Biochemist: The target is the bacterial UPF0235 protein A2311_02540: MKIEIKVIPNAKRNKIVPLDGSQGYKVYLTAPAVDGKANQALIAFLAEHFQTKKSAVSILRGEKSRQKLIYVKIA

The starting binder is a nanobody, numbered sequentially along its chain: AVQLQASGGGFVQPGGSLRLSCAASGFTISRVAMGWFRQAPGKEREFVSAINGLSGRTYYADSVKGRFTISRDNSKNTVYLQMNSLRAEDTATYYCAAAKDLTARRAEDYEYWGQGTQVTVSS

Here is the predicted structure of the unmutated complex.
Amino acid sequence: MKIEIKVIPNAKRNKIVPLDGSQGYKVYLTAPAVDGKANQALIAFLAEHFQTKKSAVSILRGEKSRQKLIYVKIA
Amino acid sequence: AVQLQASGGGFVQPGGSLRLSCAASGFTISRVAMGWFRQAPGKEREFVSAINGLSGRTYYADSVKGRFTISRDNSKNTVYLQMNSLRAEDTATYYCAAAKDLTARRAEDYEYWGQGTQVTVSS
Repeated sequence: MKIEIKVIPNAKRNKIVPLDGSQGYKVYLTAPAVDGKANQALIAFLAEHFQTKKSAVSILRGEKSRQKLIYVKIA
Repeated sequence: AVQLQASGGGFVQPGGSLRLSCAASGFTISRVAMGWFRQAPGKEREFVSAINGLSGRTYYADSVKGRFTISRDNSKNTVYLQMNSLRAEDTATYYCAAAKDLTARRAEDYEYWGQGTQVTVSS
């Protein structure tokens, strides 16, 4: 499945909420918006959220942007 | 306006079954966390079960695991709680709730609450 994500770094805790007026989601991450750390935290969080492996979660677009298109392989 | 309408409570004997329903309006249940909580007289409201609207992942309190099953019908925007092997200690008012935080498990994480439906398990 493909999910549009807006990343909010430096949050108090990790969470995921729907974006108003769209099919996308806002993902809050405690990780800083620094070179790959937010992306690693995003992948780990989504893998846990979907009870799947990190290798099943990939960034299709927006790797260096807070606006991302994420792919999650669902069995 | 957001509304949650819980129903399906009643009187049952120990070992019996009930199915609770929670019809939602004003939002789409597949976008949020949906939860069941219960409160017995003189006790604090406690977590029973939740379903993550995005992933479909389900969660249960230890006291109900193996006996209760949360499920949903997204086309009816409705969540269910199948309660089997009911015991006297399951007697409570059962509340349906919704949270935008898809990881919500605690009562304080839930923004929207239904009226509740009474479940009484007695001989």

Structural biologist: Every structure and effect on binding here is computed rather than measured.

Biochemist: Is K100D with L102K, in the binder's CDR3, bad news for binding?

Structural biologist: Yes, the prediction is very bad news, so the starting design remains the incumbent. Binder K100 forms a salt bridge with target D20, while binder L102 rests against target I16 and Y25 and hydrogen-bonds to I16, backbone to backbone. The variant has no reliable bound structure. Plausibly, aspartate repels D20 and lysine brings charge onto a hydrophobic patch.

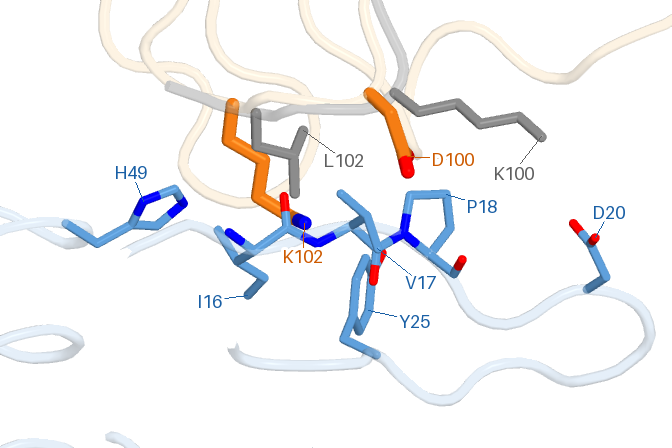
L102K and K100D overlaid on the incumbent's pose near target I16, D20 and Y25, with old side chains gray, new ones orange and target residues blue. Only one of the repeated predictions is pictured each time, with dashes for its possible hydrogen bonds; the text counts only contacts that most of the models share.

Biochemist: Would you expect N52H with L102Y to help the binder engage?

Structural biologist: No, it is predicted to hinder engagement severely. Binder N52, in CDR2, hydrogen-bonds to target H49. Both replacements add bulky rings, so crowding is possible, but the variant cannot be placed well enough to tell.

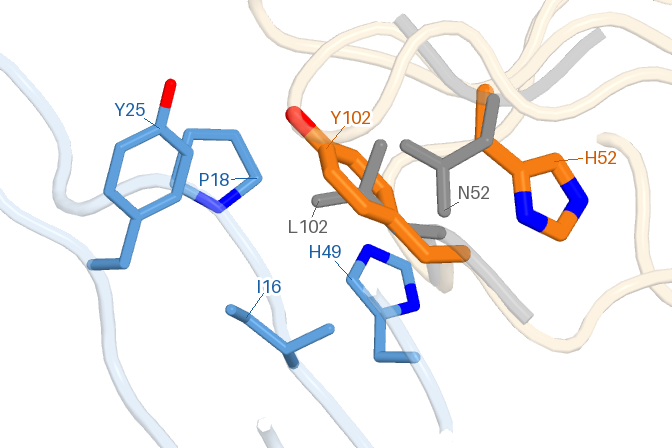
L102Y and N52H with target I16, P18, Y25 and H49.

Biochemist: Would ordering R31A with L102F give me a better binder?

Structural biologist: No, a far worse one is expected. Binder R31, in CDR1, lies against target P18, Q23 and Y25, and hydrogen-bonds to Y25 and the backbone of target L19, S22, Q23 and G24. No dependable complex emerges, and alanine's methyl group could hardly reproduce that network.

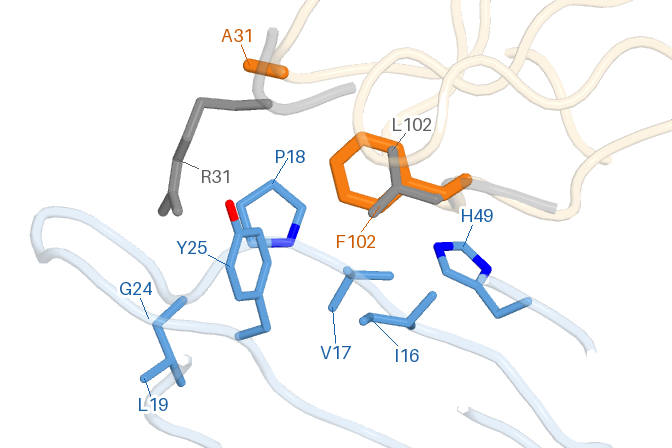
L102F and R31A with target I16, P18, L19, G24 and Y25.

Biochemist: Does the variant with L54Q and D101I lose affinity?

Structural biologist: Yes, predicted affinity falls sharply. Binder L54, in CDR2, touches target Y25 and F50, while binder D101, in CDR3, forms a salt bridge with target R13 and leans on K15. The new contacts are uncertain, but I suspect a double mismatch: a polar group against aromatic rings, and a hydrocarbon beside positive charges.

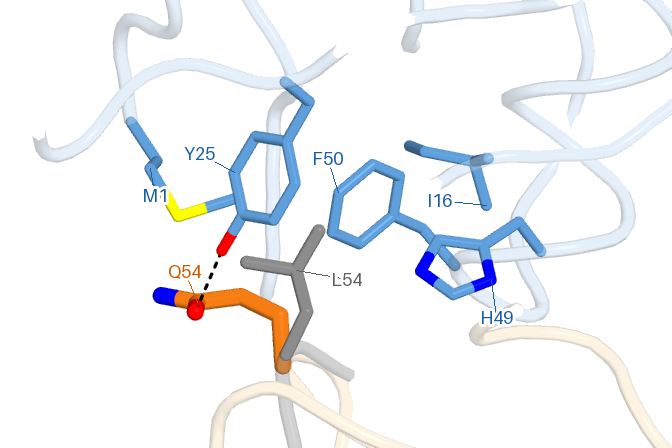
L54Q with target M1, I16, Y25, H49 and F50.

Biochemist: Does S55M with R57K raise, lower or preserve binding?

Structural biologist: It lowers predicted binding. In CDR2, binder S55 touches target F50, and methionine also reaches target M1, V72 and I74. Binder R57 hydrogen-bonds to the backbone of target E48 and touches Q51; lysine loses that bond, keeps Q51 and adds F50. Touching more residues need not mean a better fit.

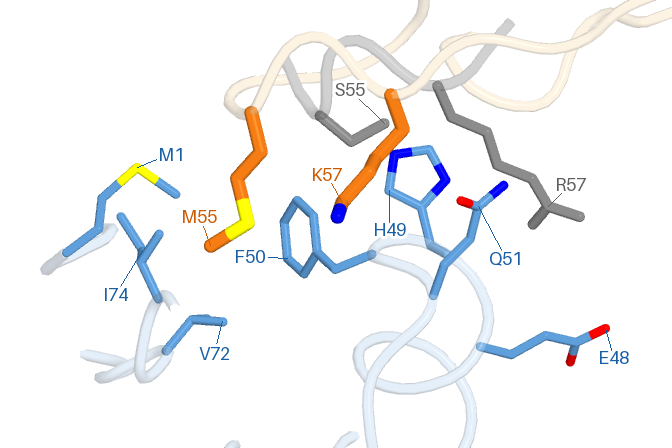
S55M and R57K with target M1, E48, F50, Q51, V72 and I74.

Biochemist: Is R31N with L102Y bad news?

Structural biologist: Yes, modelled binding is far weaker. No trustworthy arrangement emerges. Asparagine can hydrogen-bond, but probably lacks arginine's reach into the target loop, and tyrosine may fit poorly against target I16 and Y25.

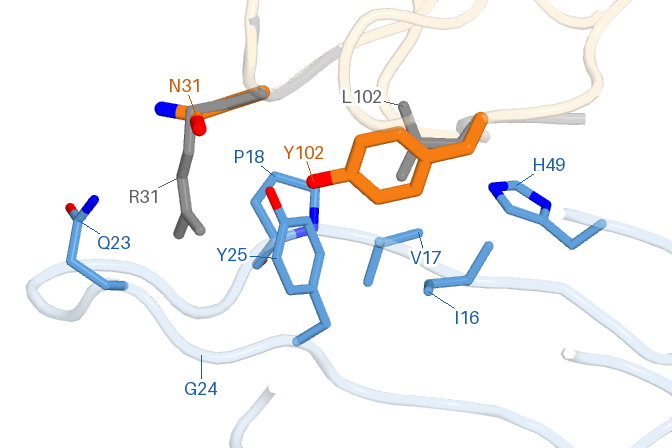
R31N and L102Y overlaid on the incumbent's pose near target I16, P18, Q23 and Y25.

Biochemist: Should R31E with K100I help engagement?

Structural biologist: No, the prediction is a major setback. The variant's placement is unresolved. Still, glutamate cannot donate hydrogen bonds to the target's backbone as arginine can, and isoleucine has no charge to pair with target D20, so either could hurt.

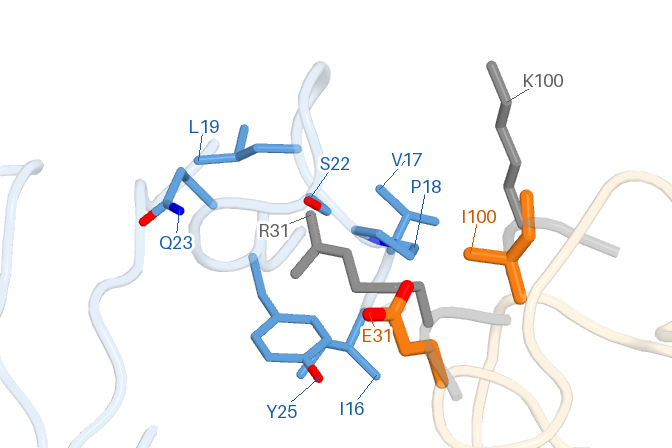
R31E and K100I with target P18, L19, S22, Q23 and Y25.

Biochemist: Would K100Y with L102F be a better binder to order?

Structural biologist: No, it is predicted to be much worse. Tyrosine cannot keep the salt bridge to target D20, and rigid phenylalanine may not settle where leucine meets target I16 and Y25. Without a credible complex, both explanations remain inferences.

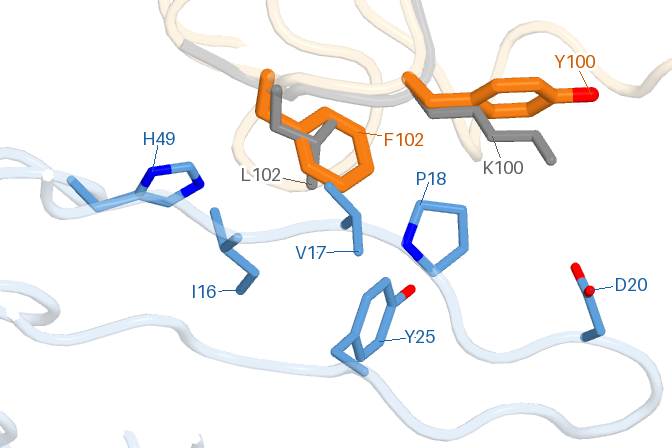
L102F and K100Y with target I16, D20 and Y25.

Biochemist: Does L54I with R57N cost affinity?

Structural biologist: Yes, computed affinity drops. Binder I54 keeps leucine's contacts with target Y25 and F50 and adds M1. Binder N57 still touches target Q51 but loses the bond to E48's backbone. Either the shorter side chain or isoleucine's different branching could be responsible.

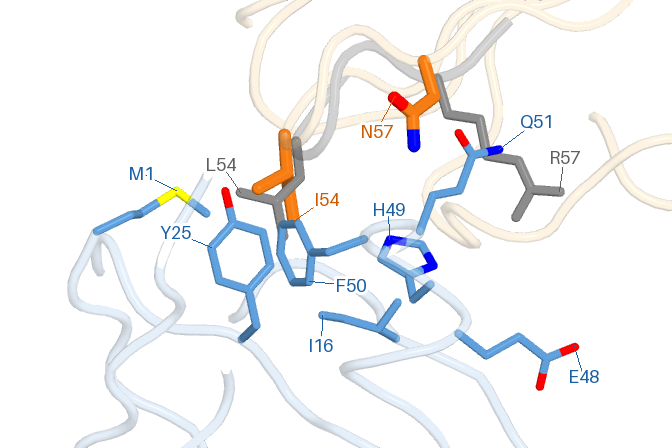
L54I and R57N with target M1, Y25, E48, F50 and Q51.

Biochemist: Tell me whether S55P with D101P raises, lowers or preserves binding.

Structural biologist: It greatly lowers modelled binding. Binder P55 still meets target F50, but binder P101 trades target R13 and K15 for V17. Elsewhere, binder N52 and R57 lose their hydrogen bonds, and binder T103 leaves target F45, although binder L54's backbone gains a bond to target H49. Such scattered changes suggest that the prolines reshape the loops.

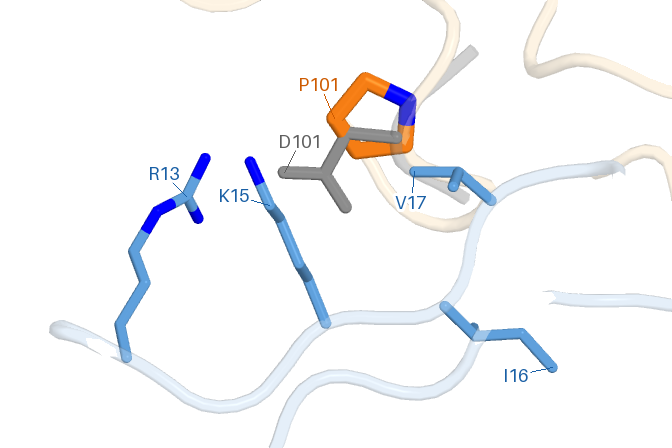
D101P with target R13, K15, I16 and V17.

Biochemist: Is S30N with D101T bad news for binding?

Structural biologist: Yes, a large loss is predicted. Binder S30, in CDR1, only grazes target Y25, whereas binder D101 pairs with target R13. I suspect threonine's lack of charge, but the variant has no convincing bound position and neither replacement is tried alone.

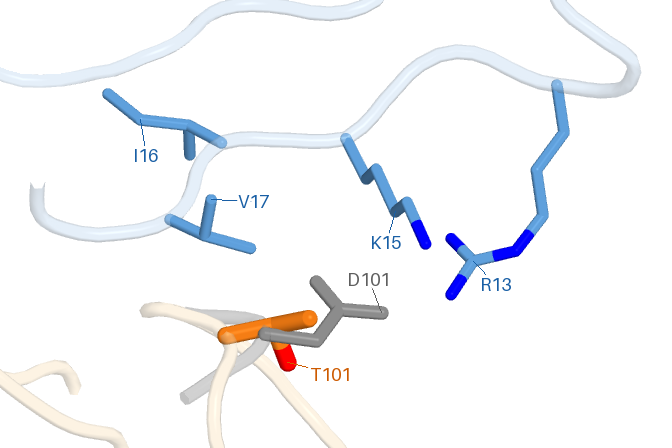
D101T overlaid on the incumbent's pose near target R13, K15, I16 and V17.

Biochemist: Would you expect D101G with L102Y to help?

Structural biologist: No, I would expect much poorer engagement. Glycine removes the acid facing target R13 and may loosen CDR3, just where tyrosine adds bulk beside target I16. The complex is too uncertain to separate those effects.

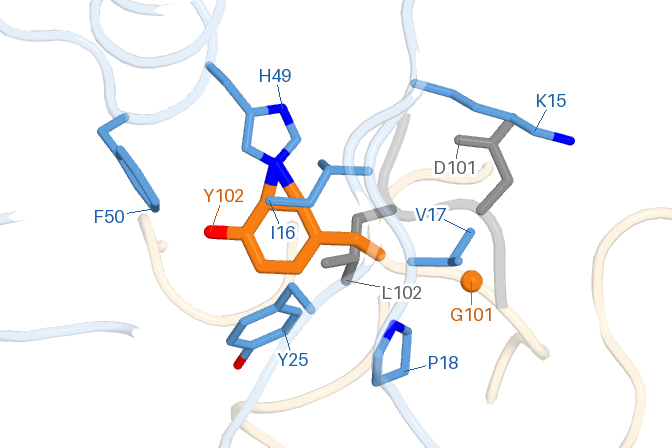
L102Y and D101G with target K15, I16, Y25 and H49.

Biochemist: Would ordering N52D with T103L give me a better binder than I have now?

Structural biologist: Yes, a better one by prediction, and it becomes the incumbent. Binder D52 keeps the hydrogen bond to target H49. In CDR3, binder L103 retains threonine's contact with target F45 and adds I16, while binder L102 now also touches target H49. Leucine plausibly covers this hydrophobic patch more fully, though aspartate may contribute too.

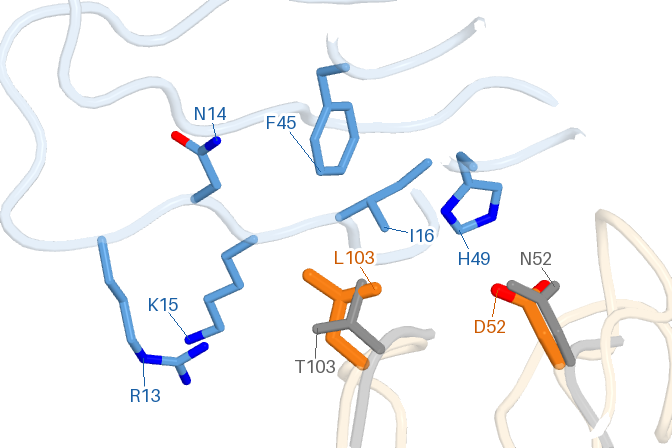
T103L and N52D with target I16, F45 and H49.

Biochemist: With those carried forward, does R31Q with L103S lose affinity?

Structural biologist: Yes, much of the predicted affinity goes. Binder Q31 merely brushes target P18, S22 and Y25, without arginine's hydrogen bonds. Binder S103 gives up target I16 and F45 and only skims H49. Both side chains seem too short to do their predecessors' work.

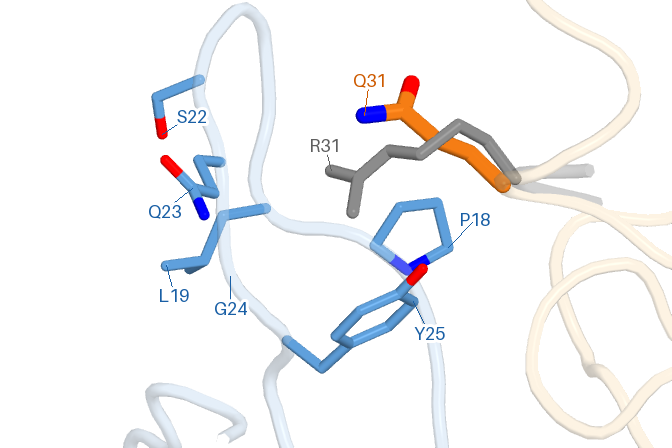
R31Q with target P18, L19, S22, Q23, G24 and Y25.

Biochemist: Does R57Y with D101Y raise, lower or preserve binding?

Structural biologist: It lowers computed binding steeply. The incumbent uses these positions to reach target E48 and Q51, and R13 and K15, respectively. The tyrosines' contacts cannot be assigned, but losing the charge opposite R13 again seems a likely cost.

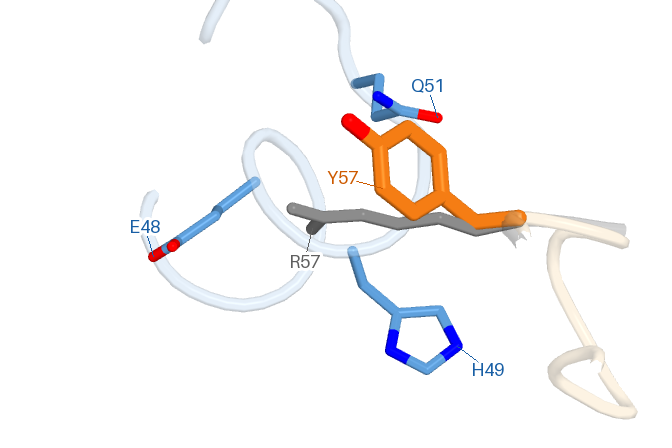
R57Y overlaid on the incumbent's pose near target E48, H49 and Q51.

Biochemist: Is A33L with A107P bad news?

Structural biologist: No, the prediction is good news, and this variant becomes the incumbent. Neither binder position, 33 in CDR1 or 107 in CDR3, steadily touches the target before or after. Elsewhere, binder L103 gains target N14, binder R31 now bonds to target Y25 through its own backbone, and binder R57 loses its bond to target E48. These shifts don't clearly explain the gain; the replacements may steady the loops.

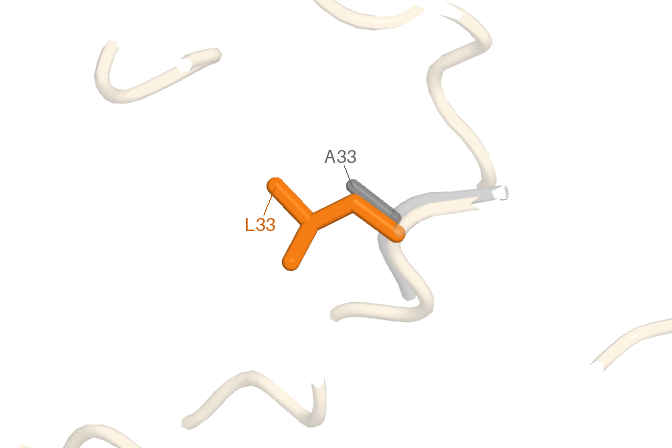
A33L, with no target residue close enough to be drawn.

Biochemist: On that background, should S30T with D101F help engagement?

Structural biologist: No, it is expected to hinder it badly. Binder S30 has little contact with target Y25 to lose, whereas phenylalanine cannot replace the salt bridge to target R13. That is my likelier explanation, though no reliable complex supports it.

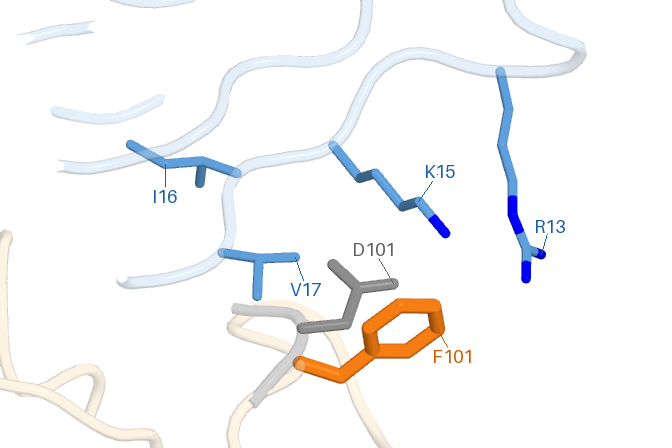
D101F with target R13, K15, I16 and V17.

Biochemist: Does the variant with R31H and L54S lose affinity?

Structural biologist: Yes, predicted affinity falls a long way. Its binding geometry is unresolved. Histidine probably cannot span the target loop as arginine does, and serine offers little hydrophobic surface to target Y25 and F50.

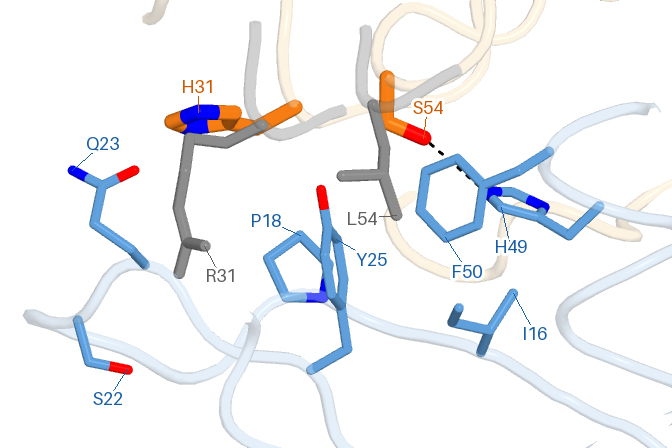
R31H and L54S with target P18, S22, Q23, Y25 and F50.

Biochemist: Which design is best overall?

Structural biologist: The one carrying A33L, N52D, T103L and A107P, which has a confidently modelled interface and is predicted to bind far better than the start: AVQLQASGGGFVQPGGSLRLSCAASGFTISRVLMGWFRQAPGKEREFVSAIDGLSGRTYYADSVKGRFTISRDNSKNTVYLQMNSLRAEDTATYYCAAAKDLLARRPEDYEYWGQGTQVTVSS

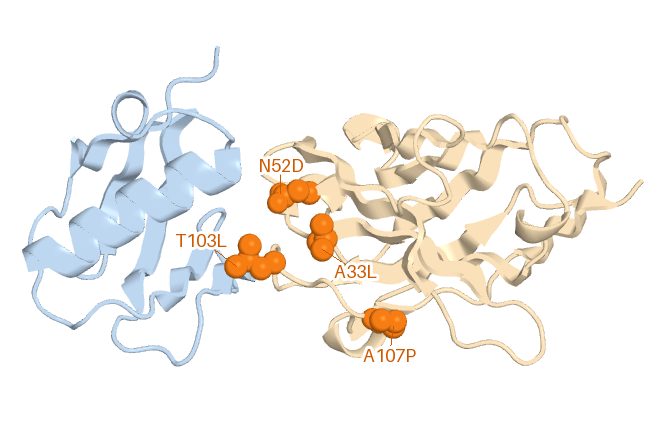
The whole final complex, with the target pale blue, the binder pale orange and the side chains of A33L, N52D, T103L and A107P as orange spheres.

Biochemist: What does this target want from a binder?

Structural biologist: The predictions favor hydrophobic packing flanked by polar anchors. Binder leucines at 54, 102 and 103 cover target I16, Y25, F45 and F50. Arginine at binder position 31 bonds to the backbone of the target loop from L19 to G24, aspartate at binder 101 pairs with target R13, and aspartate at binder 52 hydrogen-bonds to target H49. The favored binder also keeps S55 and R57, with L33 and P107 perhaps helping indirectly. Its K100 stays, although that salt bridge is not among the final contacts.

They disfavor replacing binder R31, removing the charge at 101, putting aromatic or charged residues at 102, making 54 or 103 polar, and pairing prolines at 55 and 101. Because every replacement comes with a partner, these preferences are inferences, best supported at binder positions 31, 101 and 102, where every variant that departs from arginine, aspartate and leucine, respectively, is predicted to bind far worse.